Client: A phenylalanine followed by two prolines stands out in the N-terminal loop of my target, the HigA-family addiction module antidote protein from Rhizobium rosettiformans. My binder is a nanobody.

Target sequence: MSDFPPVHPGEVLIGDFLKPLGLSQKVLAKALCISQTHISDVVNGRRAISAETALRLSRYFGTTAEFWIGMQATYELELARDHYQHIIDAEVKPCIA

Starting nanobody: QVQLQESGGGLVQAGGSLRLSCTASGRGFSDYAIGWFRQAPGKDREFVAAISFNGRRTDNAGSVKGRFTISRDNAKNTVYLQMNSLKPEDTAVYYCAAGWGSYRMSPSSVGYWGQGTQVTVSS

Computed backbone of the complex, before any changes:
């Protein structure tokens, strides 16, 4: 098991794209044609990366859109497991024929 | 969408070294974090090491820290596990694993597995 908490795609955006490329959030927002508030919310983990935002990021950075969506989905599942798995195991029975 | 092929396993004496390779086919190799897991007979598959999609971040299990080094060459679609100072306890089937971009890896978060390569360390 990894020692790391779930990784929001915003952490990857800052640490592996913006910082190495010397790009500010303001410059990125302008380049993607979306608001700076939208970018700030994604970076700080307050907003999920939507399919549309994933397509904009993929075009700008040369990734696939699936890269961003996959990270978002993984983050959400890991977070949900941490908070709800115990409850779900207690109240939802497997479908046994 | 990615298929993983391990190679480089074999028989080695304790204290020796091996280098495992994981080569990917399919699209988007440079989008994946790649990890190595291993499974000894009668035991659960355990995390060994992982490397982020761009190679800037790595993580190693405590039991192999200082002995194993993970690296990647995205031009060759290949991840390497350099295993030094091998011990009989390292004997296992080693599996390459791929997950999206993040280097956090557990068996439940792996999207794609290779078929495994046997490493046997004799005393």
């Amino acid at each position: 098991m990894s020692d790391f908490p779930p990784v929001h795609p915003g952490e990857v955006l800052i640490g592996d794209f913006l910082k190495p490329l010397g790009l500010s959030q303001k410059v990125l927002a302008k380049a993607l044609c979306i608001s700076q508030t939208h970018i700030s919310d994604v970076v700080n983990g307050r907003r999920a990366i939507s399919a549309e935002t994933a397509l904009r990021l993929s075009r700008y950075f040369g990734t696939t859109a699936e890269f961003w969506i996959g990270m978002q989905a993984t983050y959400e599942l890991e977070l949900a497991r941490d908070h709800y798995q115990h409850i779900i195991d207690a109240e939802v029975k497997p479908c046994i024929a | 969408q990615v298929q993983l092929q391990e190679s480089g396993g074999g028989l080695v004496q304790a204290g020796g070294s091996l280098r495992l390779s994981c080569t990917a086919s399919g699209r988007g190799f440079s989008d994946y974090a790649i990890g190595w897991f291993r499974q000894a007979p009668g035991k659960d598959r355990e995390f060994v090491a992982a490397i982020s999609f761009n190679g800037r971040r790595t993580d190693n299990a405590g039991s192999v820290k200082g002995r194993f080094t993970i690296s990647r060459d995205n031009a060759k679609n290949t991840v390497y596990l350099q295993m030094n100072s091998l011990k009989p306890e390292d004997t296992a089937v080693y599996y390459c694993a791929a997950g999206w971009g993040s280097y956090r890896m557990s068996p439940s978060s792996v999207g794609y597995w290779g078929q495994g390569t046997q490493v046997t360390v004799s005393s």

Consultant: That is target Phe4, in a site built from both loops and helices. All structures and effects here come from computation, not from experiment. Mutations are always in the nanobody, which is numbered sequentially rather than by an antibody scheme.

Client: The first trial pairs p.Phe53Ile in CDR2 with p.Tyr103Phe in CDR3. How does it fare?

Consultant: The starting design has no reliable pose, so neither residue has contacts to describe. The pair ranks worse. Its pose is also uncertain, leaving no structural explanation, and the start remains the current lead.

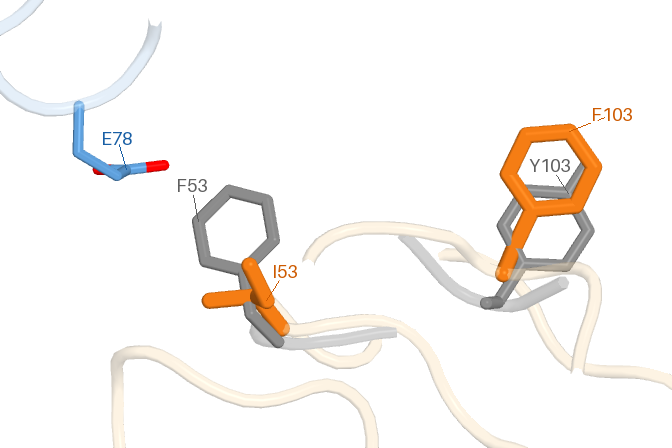
p.Phe53Ile and p.Tyr103Phe with target Glu78, the old binder overlaid on the new pose (old side chains gray, new ones orange, target residues blue). The close-ups each come from a single predicted structure, whose polar contacts are dashed; the description keeps to bonds found in a majority of the models.

Client: What about p.Arg104Trp in CDR3?

Consultant: The arginine has no dependable placement either. The predicted effect is negative, and with the complex still unresolved, I cannot say why.

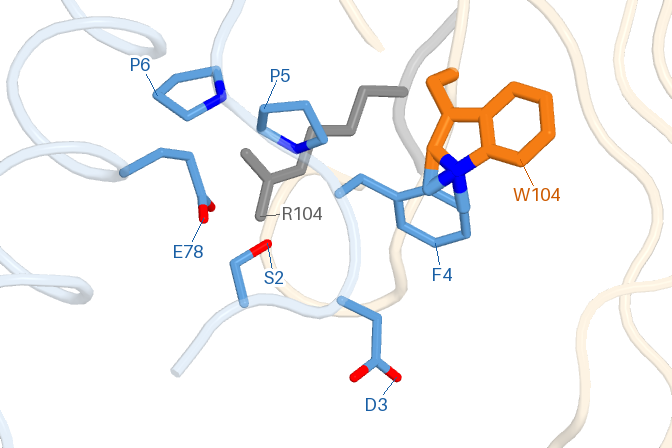
p.Arg104Trp with target Ser2 through Pro6 and Glu78.

Client: And p.Asp31Glu in CDR1?

Consultant: The aspartate's partners are likewise unknown. This mutation ranks far better and gives us the current lead. A credible pose emerges, with Glu31 hydrogen-bonding to the backbone and side chain of target Thr64 and resting against Thr64 and Phe67. The extra methylene probably helps the carboxylate reach.

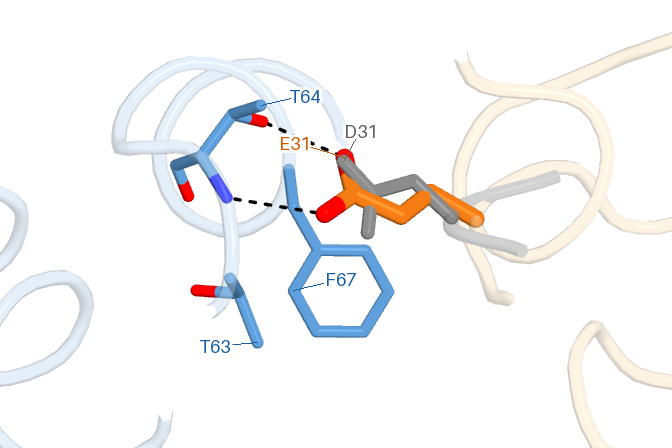
p.Asp31Glu with target Thr63, Thr64 and Phe67.

Client: How do p.Phe53His and, in CDR3, p.Ser106Asn do together?

Consultant: Phe53 lies against target Val12, Asp16, Phe17 and Phe67, while Ser106 grazes target Glu78. Together they rank worse. His53 and Asn106 hydrogen-bond to target Asp16 and Glu78 respectively, but the histidine leaves target Val12 and Phe17, and binder Arg57 and Arg104 lose contacts. A polar ring may suit this greasy patch poorly, though either mutation could be responsible.

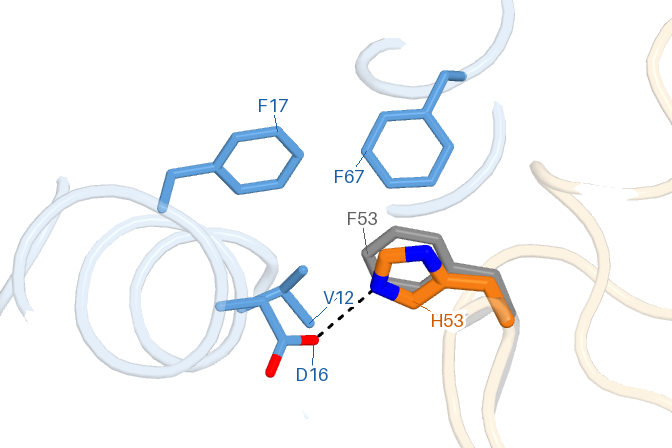
p.Phe53His with target Val12, Asp16, Phe17 and Phe67.

Client: What does p.Ser109Tyr do in CDR3?

Consultant: Ser109 touches and hydrogen-bonds to target Glu78. Tyrosine is predicted to be tolerated, without gain, so it is not kept. It contacts target Leu77, Glu78 and Arg81, hydrogen-bonding to Arg81 and the backbone of the other two. More contacts evidently need not mean a better design.

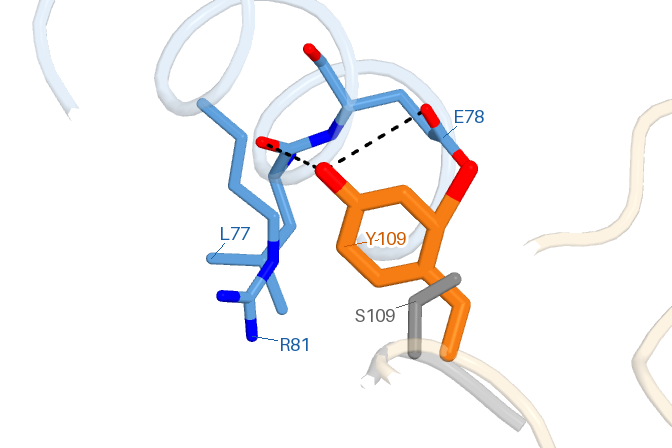
p.Ser109Tyr with target Leu77, Glu78 and Arg81.

Client: And p.Gly111Val, further along CDR3?

Consultant: Gly111 makes no consistent contact with the target. The ranking is essentially unchanged, and the current lead stays. Valine finds no lasting partner either.

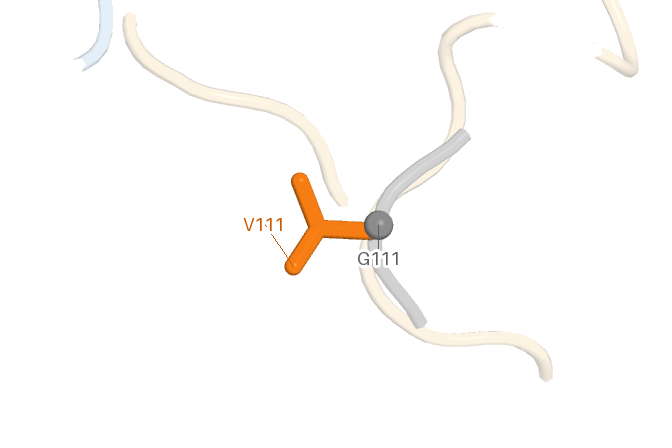
p.Gly111Val, with no target residue near enough to draw.

Client: Suppose p.Arg104Trp and p.Gly111Val come together.

Consultant: Arg104 now lies along target Phe4, Pro5 and Pro6, hydrogen-bonds to the Phe4 backbone and forms salt bridges with target Glu78 and Asp82. Gly111 has no regular partner. The combination is predicted to be advantageous, and both mutations join the current lead.

Trp104 covers target Ser2, Phe4 through Val7 and Glu78, hydrogen-bonding to the Phe4 and Pro5 backbone. Other hydrogen bonds rearrange, with binder Met105 gaining one to target Ser2 and binder Ser108 one to target Glu78. Since valine alone changes little, the indole probably drives the gain by fitting the proline-rich loop. Its earlier setback suggests that it needs an established pose.

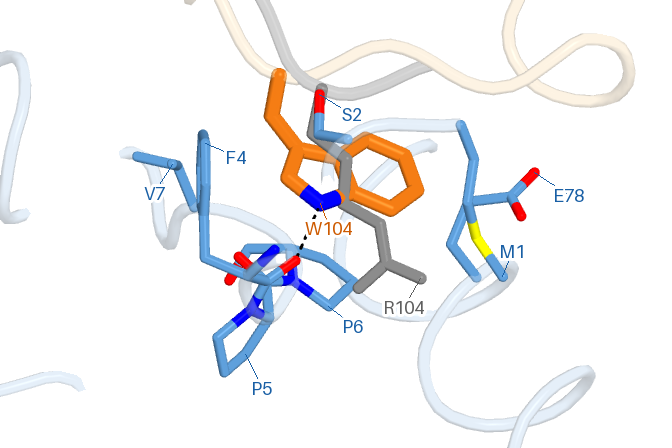
p.Arg104Trp with target Met1, Ser2, Phe4 through Val7 and Glu78.

Client: What happens with p.Arg57Ile in CDR2?

Consultant: Arg57 only brushes target Glu11 and Asp16 here. Isoleucine is predicted to weaken binding. It has no stable target contact, binder Arg56 leaves target Pro20, and binder Met105 loses a hydrogen bond to target Ser2. A long, positive side chain may be useful near those acids even when loosely placed.

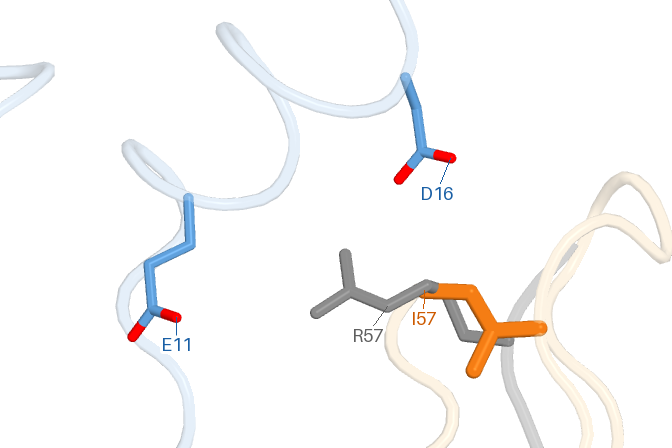
p.Arg57Ile with target Glu11 and Asp16.

Client: How about p.Phe53Tyr?

Consultant: In the current lead, Phe53 sits against target Asp16, Phe17 and Phe67. Adding the hydroxyl has a negative predicted effect. Tyr53 hydrogen-bonds to target Asp16 and touches Val12 but gives up Phe17, and binder Arg56 loses target Pro20. As with histidine, a polar bond seems a poor trade for that aromatic contact.

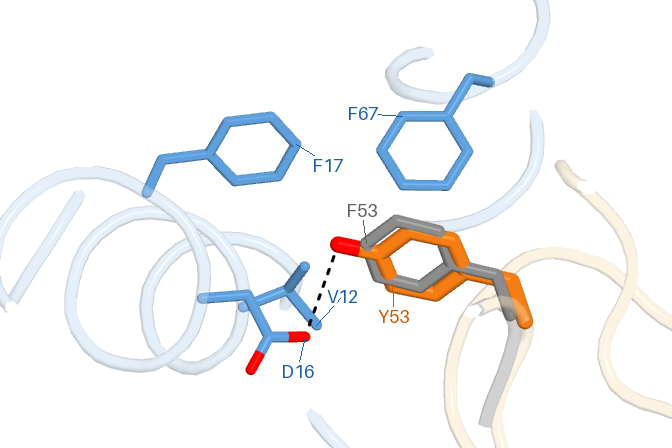
p.Phe53Tyr with target Val12, Asp16, Phe17 and Phe67.

Client: And p.Tyr32Phe in CDR1?

Consultant: Tyr32 has no persistent target contact. The variant ranks better and becomes the current lead. Phe32 has no such contact either, so the interface does not explain the gain. An influence on the loop carrying binder Glu31 is only a guess.

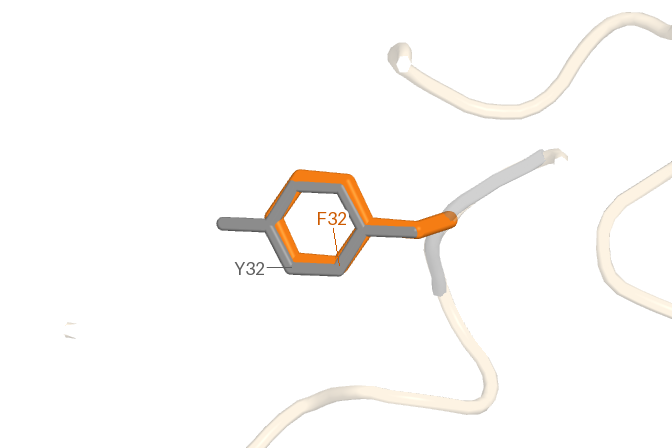
p.Tyr32Phe, with no target residue close enough to show.

Client: What follows from p.Trp104Ile?

Consultant: Trp104 rests on target Ser2, Phe4, Pro5, Pro6 and Glu78 and hydrogen-bonds to the loop's backbone. The mutation is predicted to be damaging. Ile104 holds none of these contacts. Binder Met105 picks up target Phe4 but loses its bonds to Ser2, and framework Phe47 parts from target Met1. Hydrophobicity alone appears insufficient without reach or a side-chain donor.

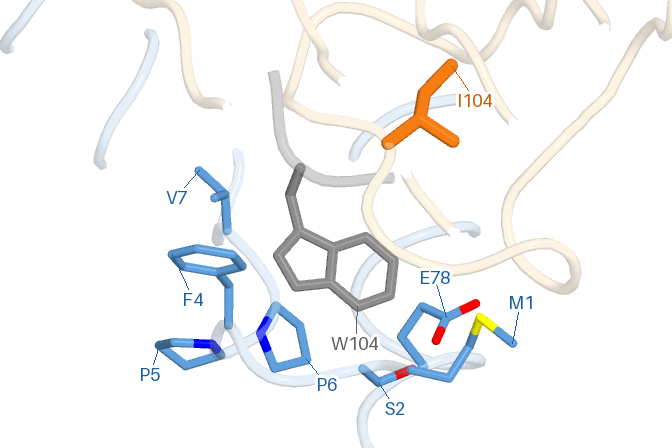
p.Trp104Ile with target Met1, Ser2, Phe4 through Val7 and Glu78.

Client: What about p.Tyr103Phe on its own?

Consultant: Tyr103 leans on target Phe4. Without the hydroxyl, the design ranks far worse. Phe103 keeps that contact and adds target Val7, while binder Arg56 loses target Pro20 and binder Met105 a bond to target Ser2. Those changes hardly explain so large a drop, since the hydroxyl has no identified target partner.

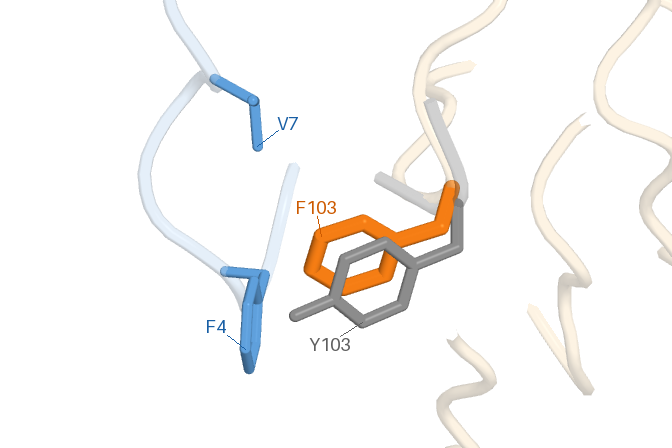
p.Tyr103Phe with target Phe4 and Val7.

Client: And the reversion p.Glu31Asp?

Consultant: Glu31 bonds to both backbone and side chain of target Thr64 and nestles against Thr64 and Phe67. Aspartate ranks worse. It retains the side-chain bond and the Phe67 contact, but loses the backbone bond and its packing against Thr64, plausibly because it is too short. Binder Arg56 also loses target Pro20.

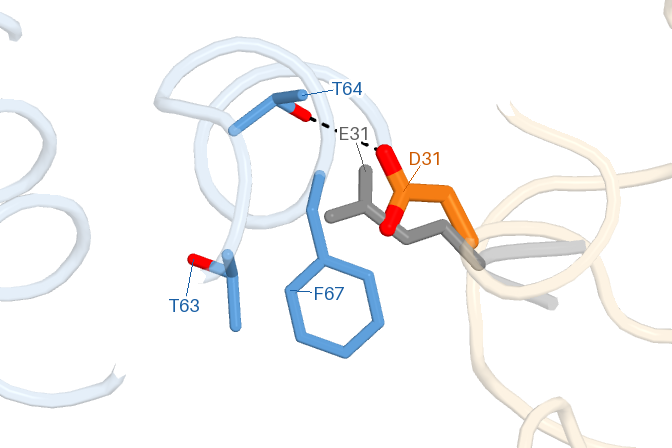
p.Glu31Asp with target Thr63, Thr64 and Phe67.

Client: How does p.Asn54Ile in CDR2 fare with p.Ser109Thr?

Consultant: Asn54 hydrogen-bonds to target Asp16, and Ser109 touches target Glu78. The pair is predicted to weaken binding greatly. Ile54 scarcely reaches Asp16, Thr109 adds target Thr74, and binder Trp104 loses its bond to the target Pro5 backbone. Depriving Asp16 of a polar partner is a plausible cause, but neither mutation is isolated.

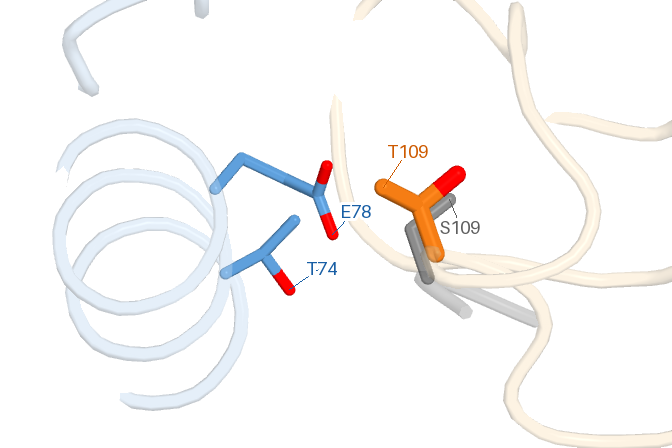
p.Ser109Thr with target Thr74 and Glu78.

Client: What does p.Arg57His do?

Consultant: In the current lead, Arg57 forms a salt bridge with target Asp16. The predicted effect is negative. His57 offers a hydrogen bond instead. Taken with the isoleucine trial, this suggests that charge and length matter here.

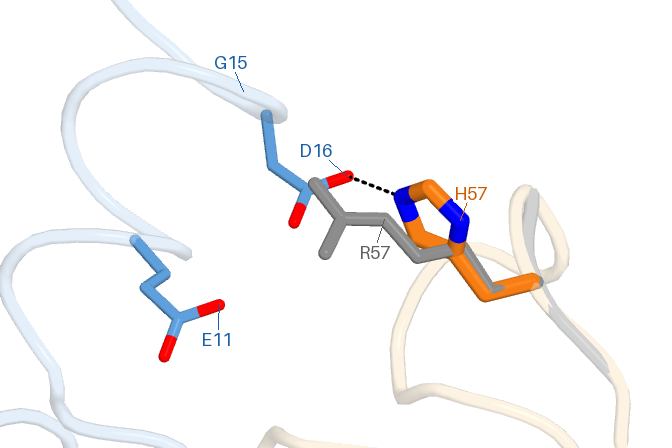
p.Arg57His with target Glu11, Gly15 and Asp16.

Client: And p.Glu31Ile?

Consultant: Glu31 still bonds to target Thr64 and lies against Phe67. Isoleucine is predicted to be severely damaging. The nanobody can no longer be placed reliably, perhaps because a nonpolar side chain cannot supply those anchoring hydrogen bonds.

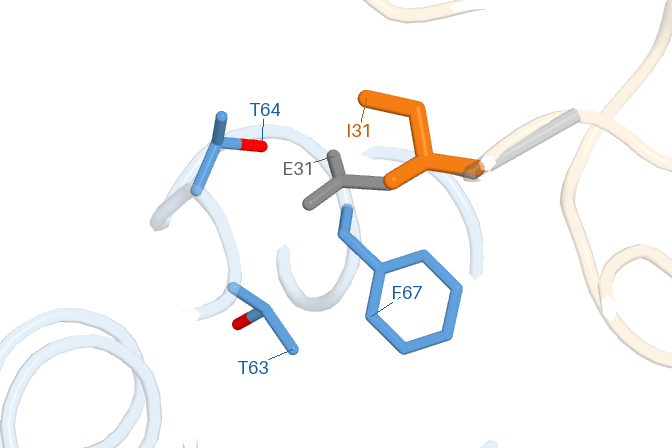
p.Glu31Ile overlaid on the earlier design's pose, with target Thr63, Thr64 and Phe67.

Client: What about p.Trp104Arg, with binder Val111 retained?

Consultant: Trp104 spans the target's N-terminal loop and Glu78, bonding to the Phe4 and Pro5 backbone. Arginine ranks far worse. It restores salt bridges to target Glu78 and Asp82, but the Pro5 bond disappears, as do binder Met105's bonds to target Ser2. This isolates tryptophan's contribution and suggests that gripping the loop outweighs pairing with those acids.

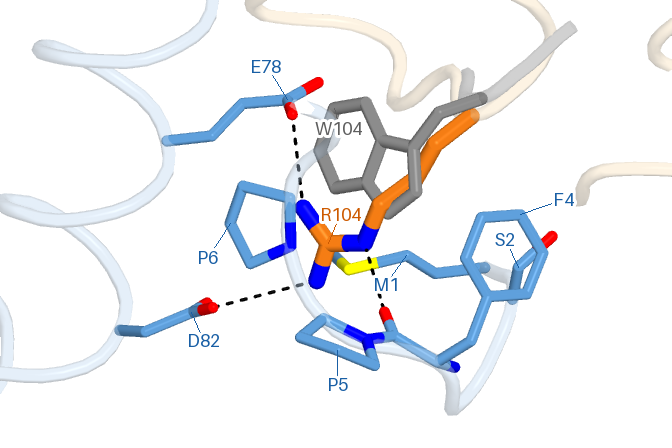
p.Trp104Arg with target Met1, Ser2, Phe4 through Pro6, Glu78 and Asp82.

Client: Which design is best overall?

Consultant: The one carrying p.Asp31Glu, p.Tyr32Phe, p.Arg104Trp and p.Gly111Val. It ranks far better than the start, and its interface is confidently predicted.

Its sequence: QVQLQESGGGLVQAGGSLRLSCTASGRGFSEFAIGWFRQAPGKDREFVAAISFNGRRTDNAGSVKGRFTISRDNAKNTVYLQMNSLKPEDTAVYYCAAGWGSYWMSPSSVVYWGQGTQVTVSS

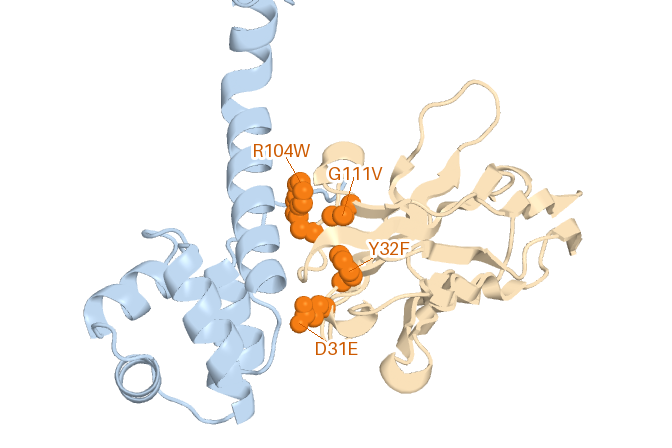
The whole final complex, with the target pale blue, the nanobody pale orange and side chains that differ from the start as orange spheres.

Client: So what does this target want from a binder?

Consultant: The predictions favor glutamate at binder position 31, long enough to reach the backbone of target Thr64. With that in place, they favor tryptophan at 104 along the target's N-terminal loop, flanked by binder Tyr103 and the backbone of Met105. Around target Asp16, they favor phenylalanine at 53 for the adjoining hydrophobic patch, arginine at 57 and, less certainly, asparagine at 54. Binder Trp100 covers target Glu66, Phe67, Gly70 and Met71, though no trial probes it. Phenylalanine is preferred at 32 for unclear reasons, while valine at 111 appears neutral.

They disfavor a shorter or nonpolar residue at 31, polar rings at 53, uncharged replacements at 57, removing the hydroxyl at 103, and trading the indole at 104 for an aliphatic chain or salt bridges.